# Reshaping a nanobody against YiaD

The starting design is a 113-residue nanobody modelled against the inner membrane lipoprotein YiaD of Capnocytophaga ochracea. All structures and binding outcomes here are computational estimates, and none has been measured.

Target sequence: MDRTYFKTGSDELTEGSEQQLKNIVAILKAYPKAAIRLGGYTDNTGSVEGNKKLSERRANSVLNKLVALGANKAQLSAQGYGAEHPLCPANDTPECKAKNRRIDIRLTAK

Starting nanobody: DVQLVESGGGLVQPGGSLRLSCAASESISRFSEMAWYRQGPGEQRELVAVIIRGYPPYYADSVKGRFTISRDNAKNMVYLLMSNLRPEDTAVYYCNRMNRGPWGQGTQVTVSS

Predicted complex (target, then binder):
Amino acid sequence: MDRTYFKTGSDELTEGSEQQLKNIVAILKAYPKAAIRLGGYTDNTGSVEGNKKLSERRANSVLNKLVALGANKAQLSAQGYGAEHPLCPANDTPECKAKNRRIDIRLTAK
Amino acid sequence: DVQLVESGGGLVQPGGSLRLSCAASESISRFSEMAWYRQGPGEQRELVAVIIRGYPPYYADSVKGRFTISRDNAKNMVYLLMSNLRPEDTAVYYCNRMNRGPWGQGTQVTVSS
């Protein structure tokens, strides 16, 4: 089964992306058997352990915002992955690092 | 990353029809969902329609009954058939995998009386 990836910069999902969060809530309401896993990621700065904790806190912050907008918490989960699975593996420029600092959204529906 | 290119926009009169196309750079058969969004002047990008494998499509209330989303995995295409167009449907239309960046340039639809 193909997984659905929903990648946004962490800034778009954590602060100024209210419409994007509302779009997600609409999908969850339309598909009550669907679940969304929020995966937090960082760039490669900082320690491995610190990045995992930071990314998990950010993923949970987005989860809480979705619930506040009306999403069913039972359809949501959050996990931090730290600097794993970079979208921009070079991790060299501010733009590259910004792509890696993200909240991925993965739809699971069965 | 898959590249998505939107096309098929244009200027139409109210009540008219357009079919928007979304061409993918690689096979979309791997993707469970595809979606169309639109952004009017000064607005944030709003969800218009979603197609998820194995489920009925979702439509925003503002377009339900007038728009139809479909996909053709063999041609790597996603479509949005728009009928009975209204001036408030004027926007740049984007296809995407559930709000996943980066966004393409989109295709402009203008409905003018």

Numbering runs sequentially along each chain rather than by an antibody scheme, and residues belong to the binder unless marked as the target's.

Framework residues Tyr37, Gln44 and Leu47 lie along a target helix bearing Gln19, Asn23 and Ile27. Val50 in CDR2 and Met98 in CDR3 also meet target Ile27, while Ile52, Tyr55, Pro56 and Tyr58 of CDR2 gather around target Tyr31. Each variant is built on and compared with the baseline, the best design so far.

## 1. Positions 31 and 52

The binder is modified by changing Phe31 to Arg and Ile52 to Val, and its predicted affinity holds about steady. Position 31 makes no lasting contact either way. As the pose shifts, the shorter valine keeps target Tyr31 but loses target Leu107, apparently a tolerable trade. Neither change is kept.

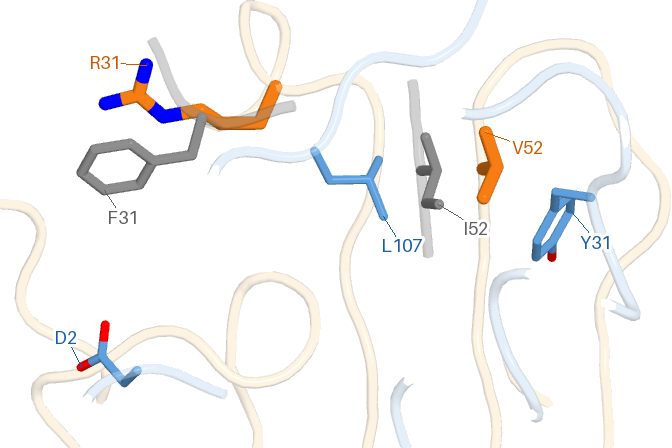
Ile52 to Val and Phe31 to Arg near target Asp2, Tyr31 and Leu107, with old side chains gray, new ones orange and target residues blue. Dashes in these pictures mark polar contacts in a single prediction; the text counts only contacts that most of the models share.

## 2. Positions 52 and 58

With Ile52 to Val and Tyr58 to Leu, the binder is expected to bind less avidly. No reliable pose emerges. Valine was tolerated before, so suspicion falls on leucine, whose short, branched side chain may replace tyrosine poorly against target Ala30 and Tyr31. Both are dropped.

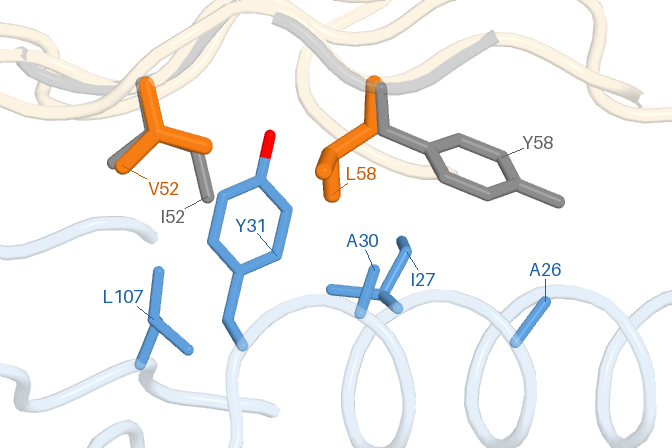
Tyr58 to Leu and Ile52 to Val, overlaid on the baseline pose near target Ala30, Tyr31 and Leu107.

## 3. Positions 53 and 58

With Arg53 to Ile and Tyr58 to Lys, predicted affinity rises sharply. Position 53 stays clear of the target. Lysine, with its long aliphatic stem, preserves the packing on target Ala30 and Tyr31 and the backbone hydrogen bond to the latter.

The pose shifts, bringing Leu47 against target Ala26 and giving Val50 a backbone hydrogen bond to target Tyr31, though Arg100 now approaches the like-charged target Arg3. This reseating may explain the gain, which belongs to the pair. The variant becomes the baseline.

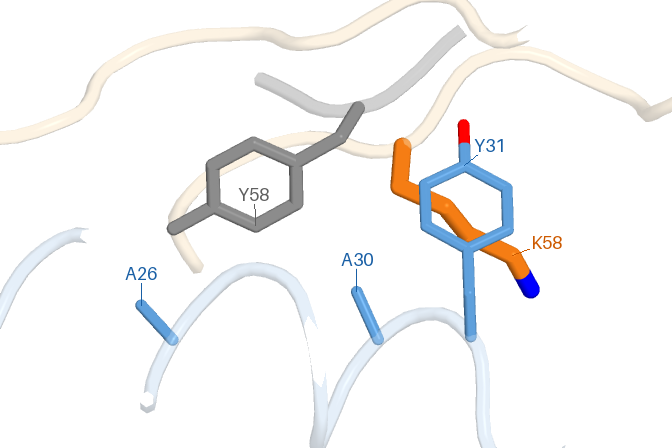
Tyr58 to Lys beside target Ala26, Ala30 and Tyr31.

## 4. Positions 58, 99 and 100

The computed effect of Lys58 to Phe, Asn99 to Tyr and Arg100 to Asp is strongly detrimental. The variant cannot be placed reliably and is discarded. In the baseline, Asn99 hydrogen-bonds to target Thr4 and rests against target Ile24 and Ile105, while Arg100 forms a salt bridge with target Asp104. Tyrosine may crowd the first site, and aspartate may repel its partner at the second.

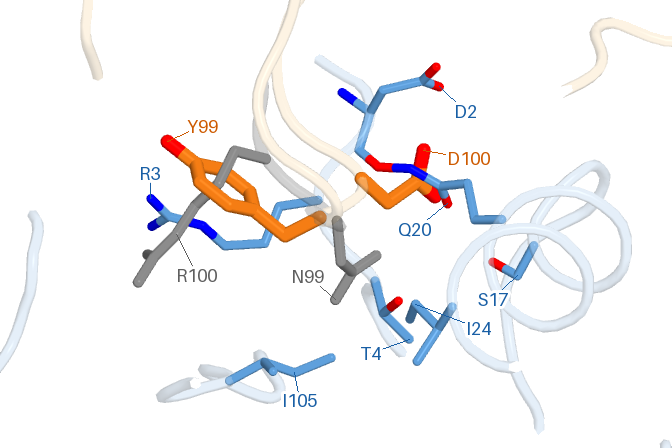
Asn99 to Tyr and Arg100 to Asp, overlaid on the baseline pose near target Arg3, Thr4, Ile24 and Ile105.

## 5. Positions 52, 58 and 98

Modelling places Ile52 to Glu, Lys58 to Tyr and Met98 to Leu far below the baseline, which stands. The pose is uncertain. Glutamate would bring charge between target Tyr31 and Leu107, where shedding water is costly. Leucine may also fit less well than flexible methionine among target Ile24, Ile27, Ile36 and Ile105.

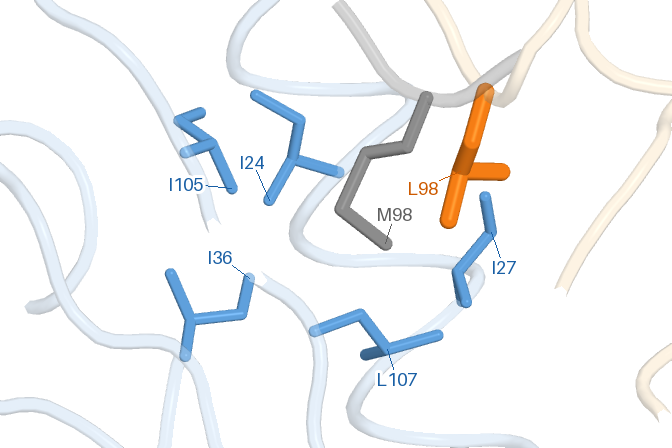
Met98 to Leu, overlaid on the baseline pose among target Ile24, Ile27, Ile36, Ile105 and Leu107.

## 6. Positions 57 and 99

Pro57 to Thr and Asn99 to Ala modify the binder, and its predicted affinity falls steeply. Position 57 only grazes target Tyr31 in either form. Alanine touches target Asn23, giving up the asparagine's hydrogen bond and packing. Arg45 loses its salt bridge to target Asp2, and Met98 leaves target Ile24, suggesting a wider loosening. The pair is dropped.

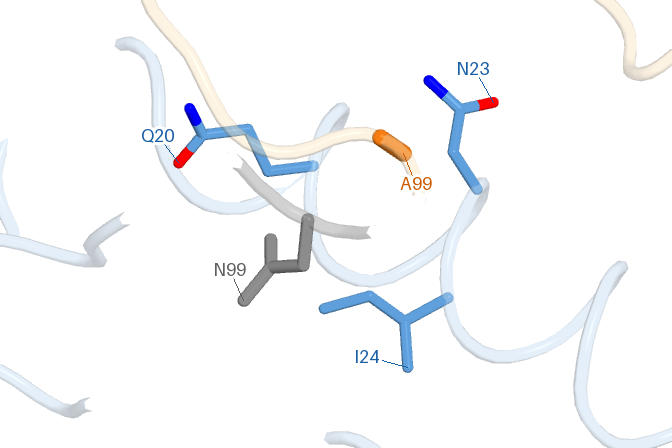
Asn99 to Ala near target Gln20, Asn23 and Ile24, with the baseline binder overlaid on the new pose.

## 7. Positions 33, 51 and 100

With Glu33 to Leu, Ile51 to Phe and Arg100 to Tyr, the binder is expected to bind much as before. Position 33 moves from target Leu107 to target Ile27, and position 51 remains peripheral. Tyr100 lies against target Arg3, removing the repulsion but also the salt bridge. Gains and losses seem to cancel, and the baseline stays.

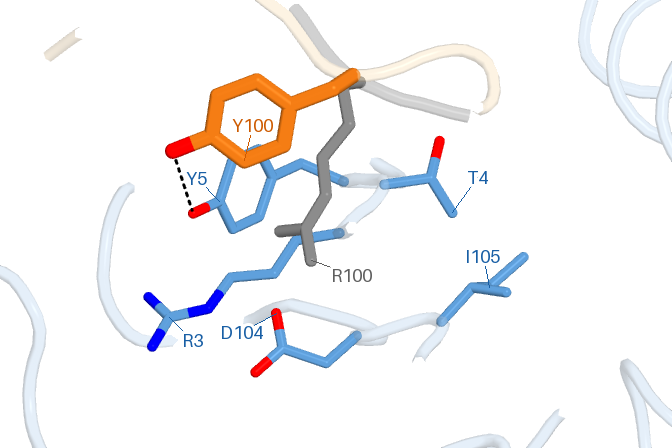
Arg100 to Tyr near target Arg3, Asp104 and Ile105.

## 8. Positions 55, 57 and 99

With Tyr55 to Leu, Pro57 to Tyr and Asn99 to Trp, computed affinity drops markedly. Leu55 keeps target Tyr31 but loses tyrosine's hydrogen bond to the backbone of target Lys110, while Tyr57 stays marginal. Trp99 spreads across the target's isoleucine cluster, yet Arg45 loses its bonds to target Asp2 and Asn23. The bulky ring may gain contact at its neighbours' expense. Nothing is retained.

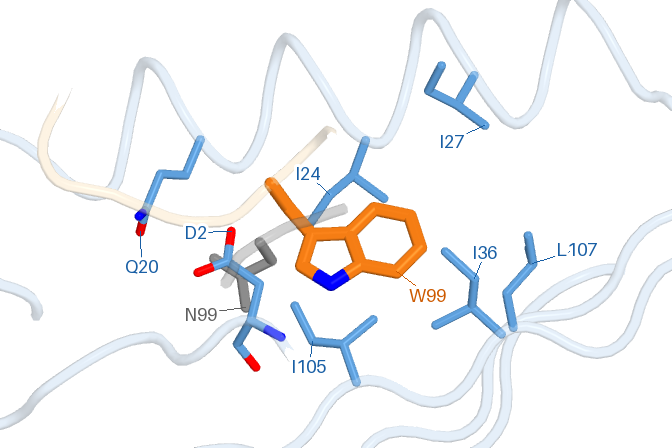
Asn99 to Trp among target Gln20, Ile24, Ile27, Ile36, Ile105 and Leu107.

## 9. Positions 55 and 97

The predicted effect of Tyr55 to Leu and Arg97 to Glu is roughly neutral. Leucine again holds target Tyr31 without the hydrogen bond, and position 97 has no stable partner. Asn99 gains a hydrogen bond to target Asn23, while Val50 slips off target Ile27. The baseline stays, but the result suggests that Leu55 was not the previous variant's main problem.

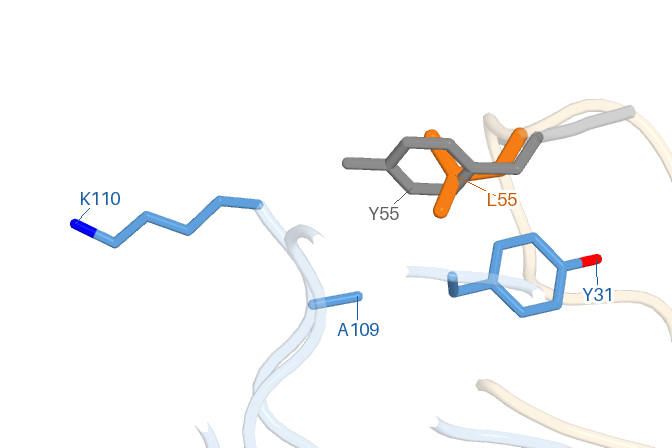
Tyr55 to Leu near target Tyr31, Ala109 and Lys110.

## 10. Positions 58 and 99

Lys58 to Glu with Asn99 to Arg ranks far below the baseline in predicted binding, and both are dropped. No dependable pose is found. Arginine would put a large charged group beside target Ile24 and Ile105, although the charge reversal next to target Ala30 could also contribute.

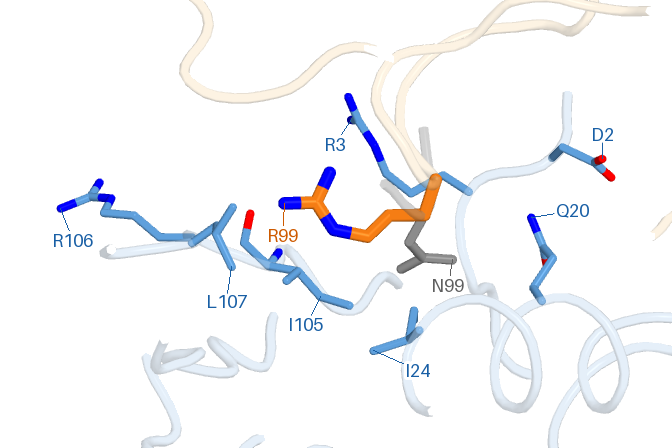
Asn99 to Arg, overlaid on the baseline pose near target Arg3, Ile24 and Ile105.

## 11. Positions 52 and 100

Changing Ile52 to Asn and Arg100 to Lys lowers predicted affinity greatly and leaves the pose unresolved. Lysine preserves the charge at 100, so the likelier cause is a polar amide replacing isoleucine against target Tyr31 and Leu107. The baseline stands.

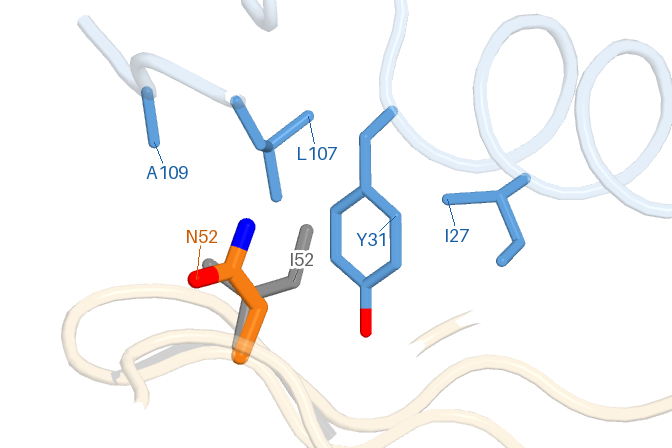
Ile52 to Asn, overlaid on the baseline pose near target Tyr31 and Leu107.

## 12. Positions 58 and 98

With Lys58 to Tyr and Met98 to Leu, the binder is predicted to bind less avidly. Tyrosine adds contact with target Ala26, but leucine keeps only target Ile27 of methionine's partners, gaining target Leu107 instead. The pair is dropped. Variant 5 differs only by Glu52 and fares worse still, which implicates that glutamate.

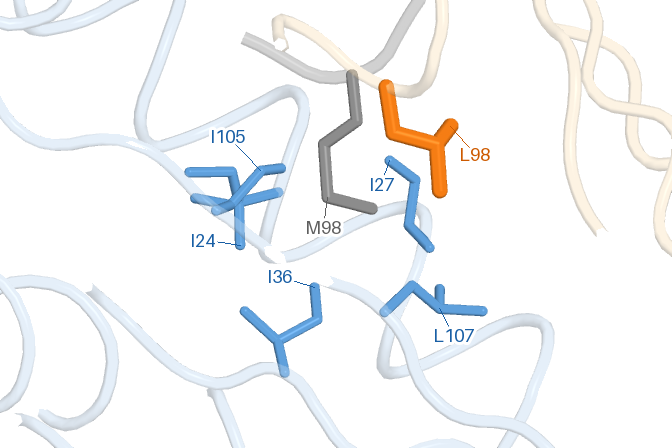
Met98 to Leu among target Ile24, Ile27, Ile36, Ile105 and Leu107.

## 13. Positions 55 and 99

With Tyr55 to Asp and Asn99 to Lys, modelled affinity falls a long way, and no trustworthy pose remains. Both changes put charge where neutral residues lay against target surface, at target Tyr31 and Ile24 respectively, so either could be responsible. Neither is kept.

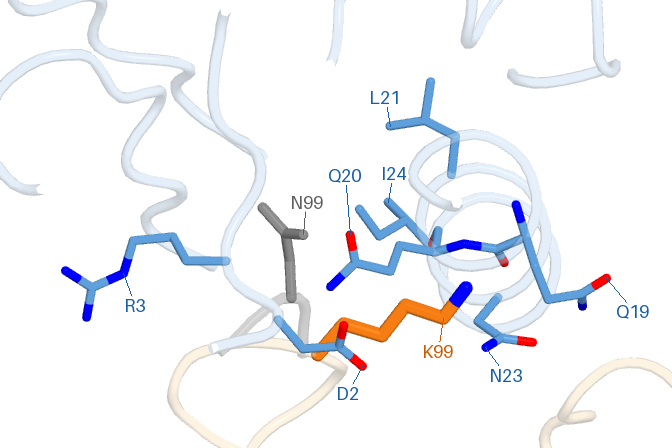
Asn99 to Lys, overlaid on the baseline pose near target Gln20, Asn23 and Ile24.

## 14. Positions 52 and 55

The expected effect of Ile52 to Phe and Tyr55 to Gln is severely detrimental. Without a convincing pose, the cause is uncertain: phenylalanine may be too bulky between target Tyr31 and Leu107, and glutamine offers less nonpolar surface than tyrosine. The baseline remains.

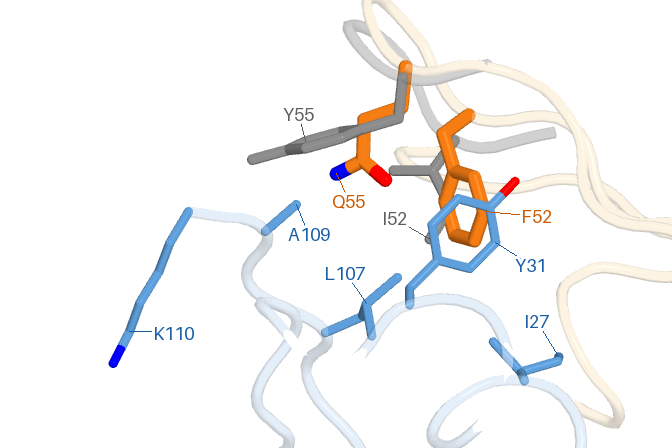
Tyr55 to Gln and Ile52 to Phe, overlaid on the baseline pose near target Tyr31, Leu107 and Lys110.

## 15. Positions 33 and 100

Modelling places Glu33 to Leu with Arg100 to Gly above the baseline. Leucine again meets target Ile27, a good nonpolar match. Glycine only brushes target Gln20, shedding both the salt bridge to target Asp104 and the repulsion from target Arg3. Met98 gains a backbone hydrogen bond to target Gln20, while Arg45 and Trp103 release target Asp2.

Variant 7 also carries Leu33 without gaining, so having glycine at 100 or keeping Ile51 appears to matter. This becomes the baseline.

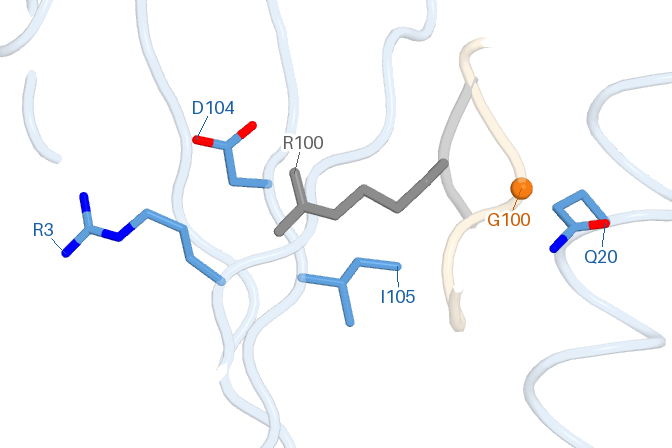
Arg100 to Gly near target Arg3, Gln20, Asp104 and Ile105.

## 16. Positions 53, 55 and 97

The binder is modified by Ile53 to Arg, Tyr55 to Leu and Arg97 to Glu, and its predicted affinity rises. The restored Arg53 makes a backbone hydrogen bond to target Lys110. Leu55 trades tyrosine's hydrogen bond to that residue for packing against it, and still holds target Tyr31. Position 97 loses a glancing contact with target Arg3.

The latter two changes were neutral in variant 9, so Arg53 or the newer baseline may make the difference. All three are kept.

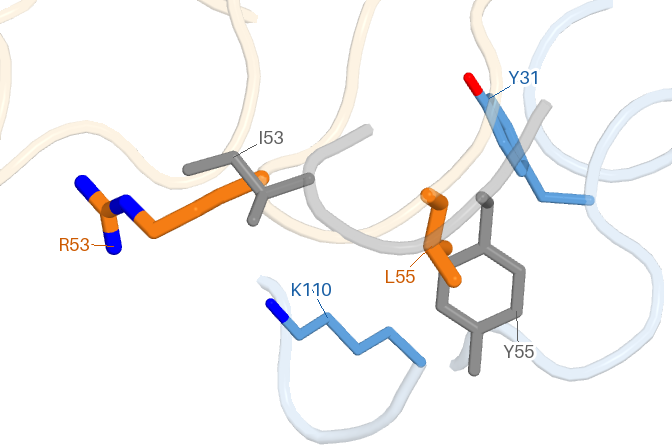
Tyr55 to Leu and Ile53 to Arg beside target Tyr31 and Lys110.

## The resulting design

Variant 16 is the best overall, with a confidently modelled interface and predicted binding far above the start. It differs from the start by Leu33, Leu55, Lys58, Glu97 and Gly100.

Final sequence: DVQLVESGGGLVQPGGSLRLSCAASESISRFSLMAWYRQGPGEQRELVAVIIRGLPPKYADSVKGRFTISRDNAKNMVYLLMSNLRPEDTAVYYCNEMNGGPWGQGTQVTVSS

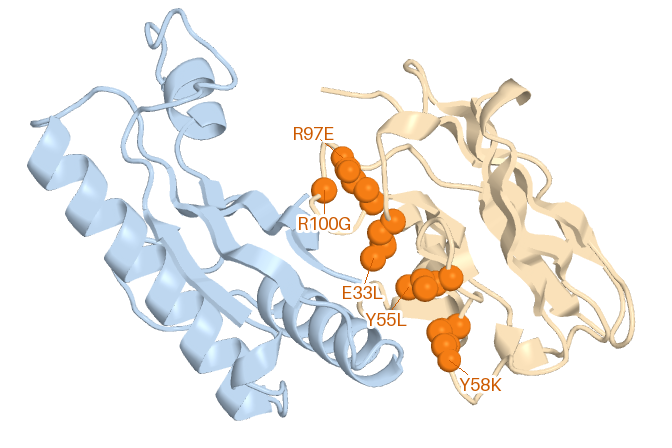
The final complex, with the target pale blue, the binder pale orange and side chains that differ from the start as orange spheres.

## What the target asks of a binder

The predictions favor nonpolar cover for target Ile27 and Tyr31. Leu33, Leu47 and Val50 meet the former, and flexible Met98 extends that cover to target Ile36 and Ile105. Around target Tyr31, position 52 suits a medium, branched hydrophobe, 55 accepts leucine or tyrosine, and 58 does best with lysine. Backbone hydrogen bonds to target Asn23, Tyr31 and Lys110, together with Tyr37's bond to target Gln20, complete the seat.

They also favor keeping Asn99, since every variant replacing it fares far worse, though always with other changes present. Position 100 can be glycine, so its salt bridge appears dispensable. The models argue against polar, charged or aromatic residues at 52, aspartate or glutamine at 55, and bulk or charge at 99.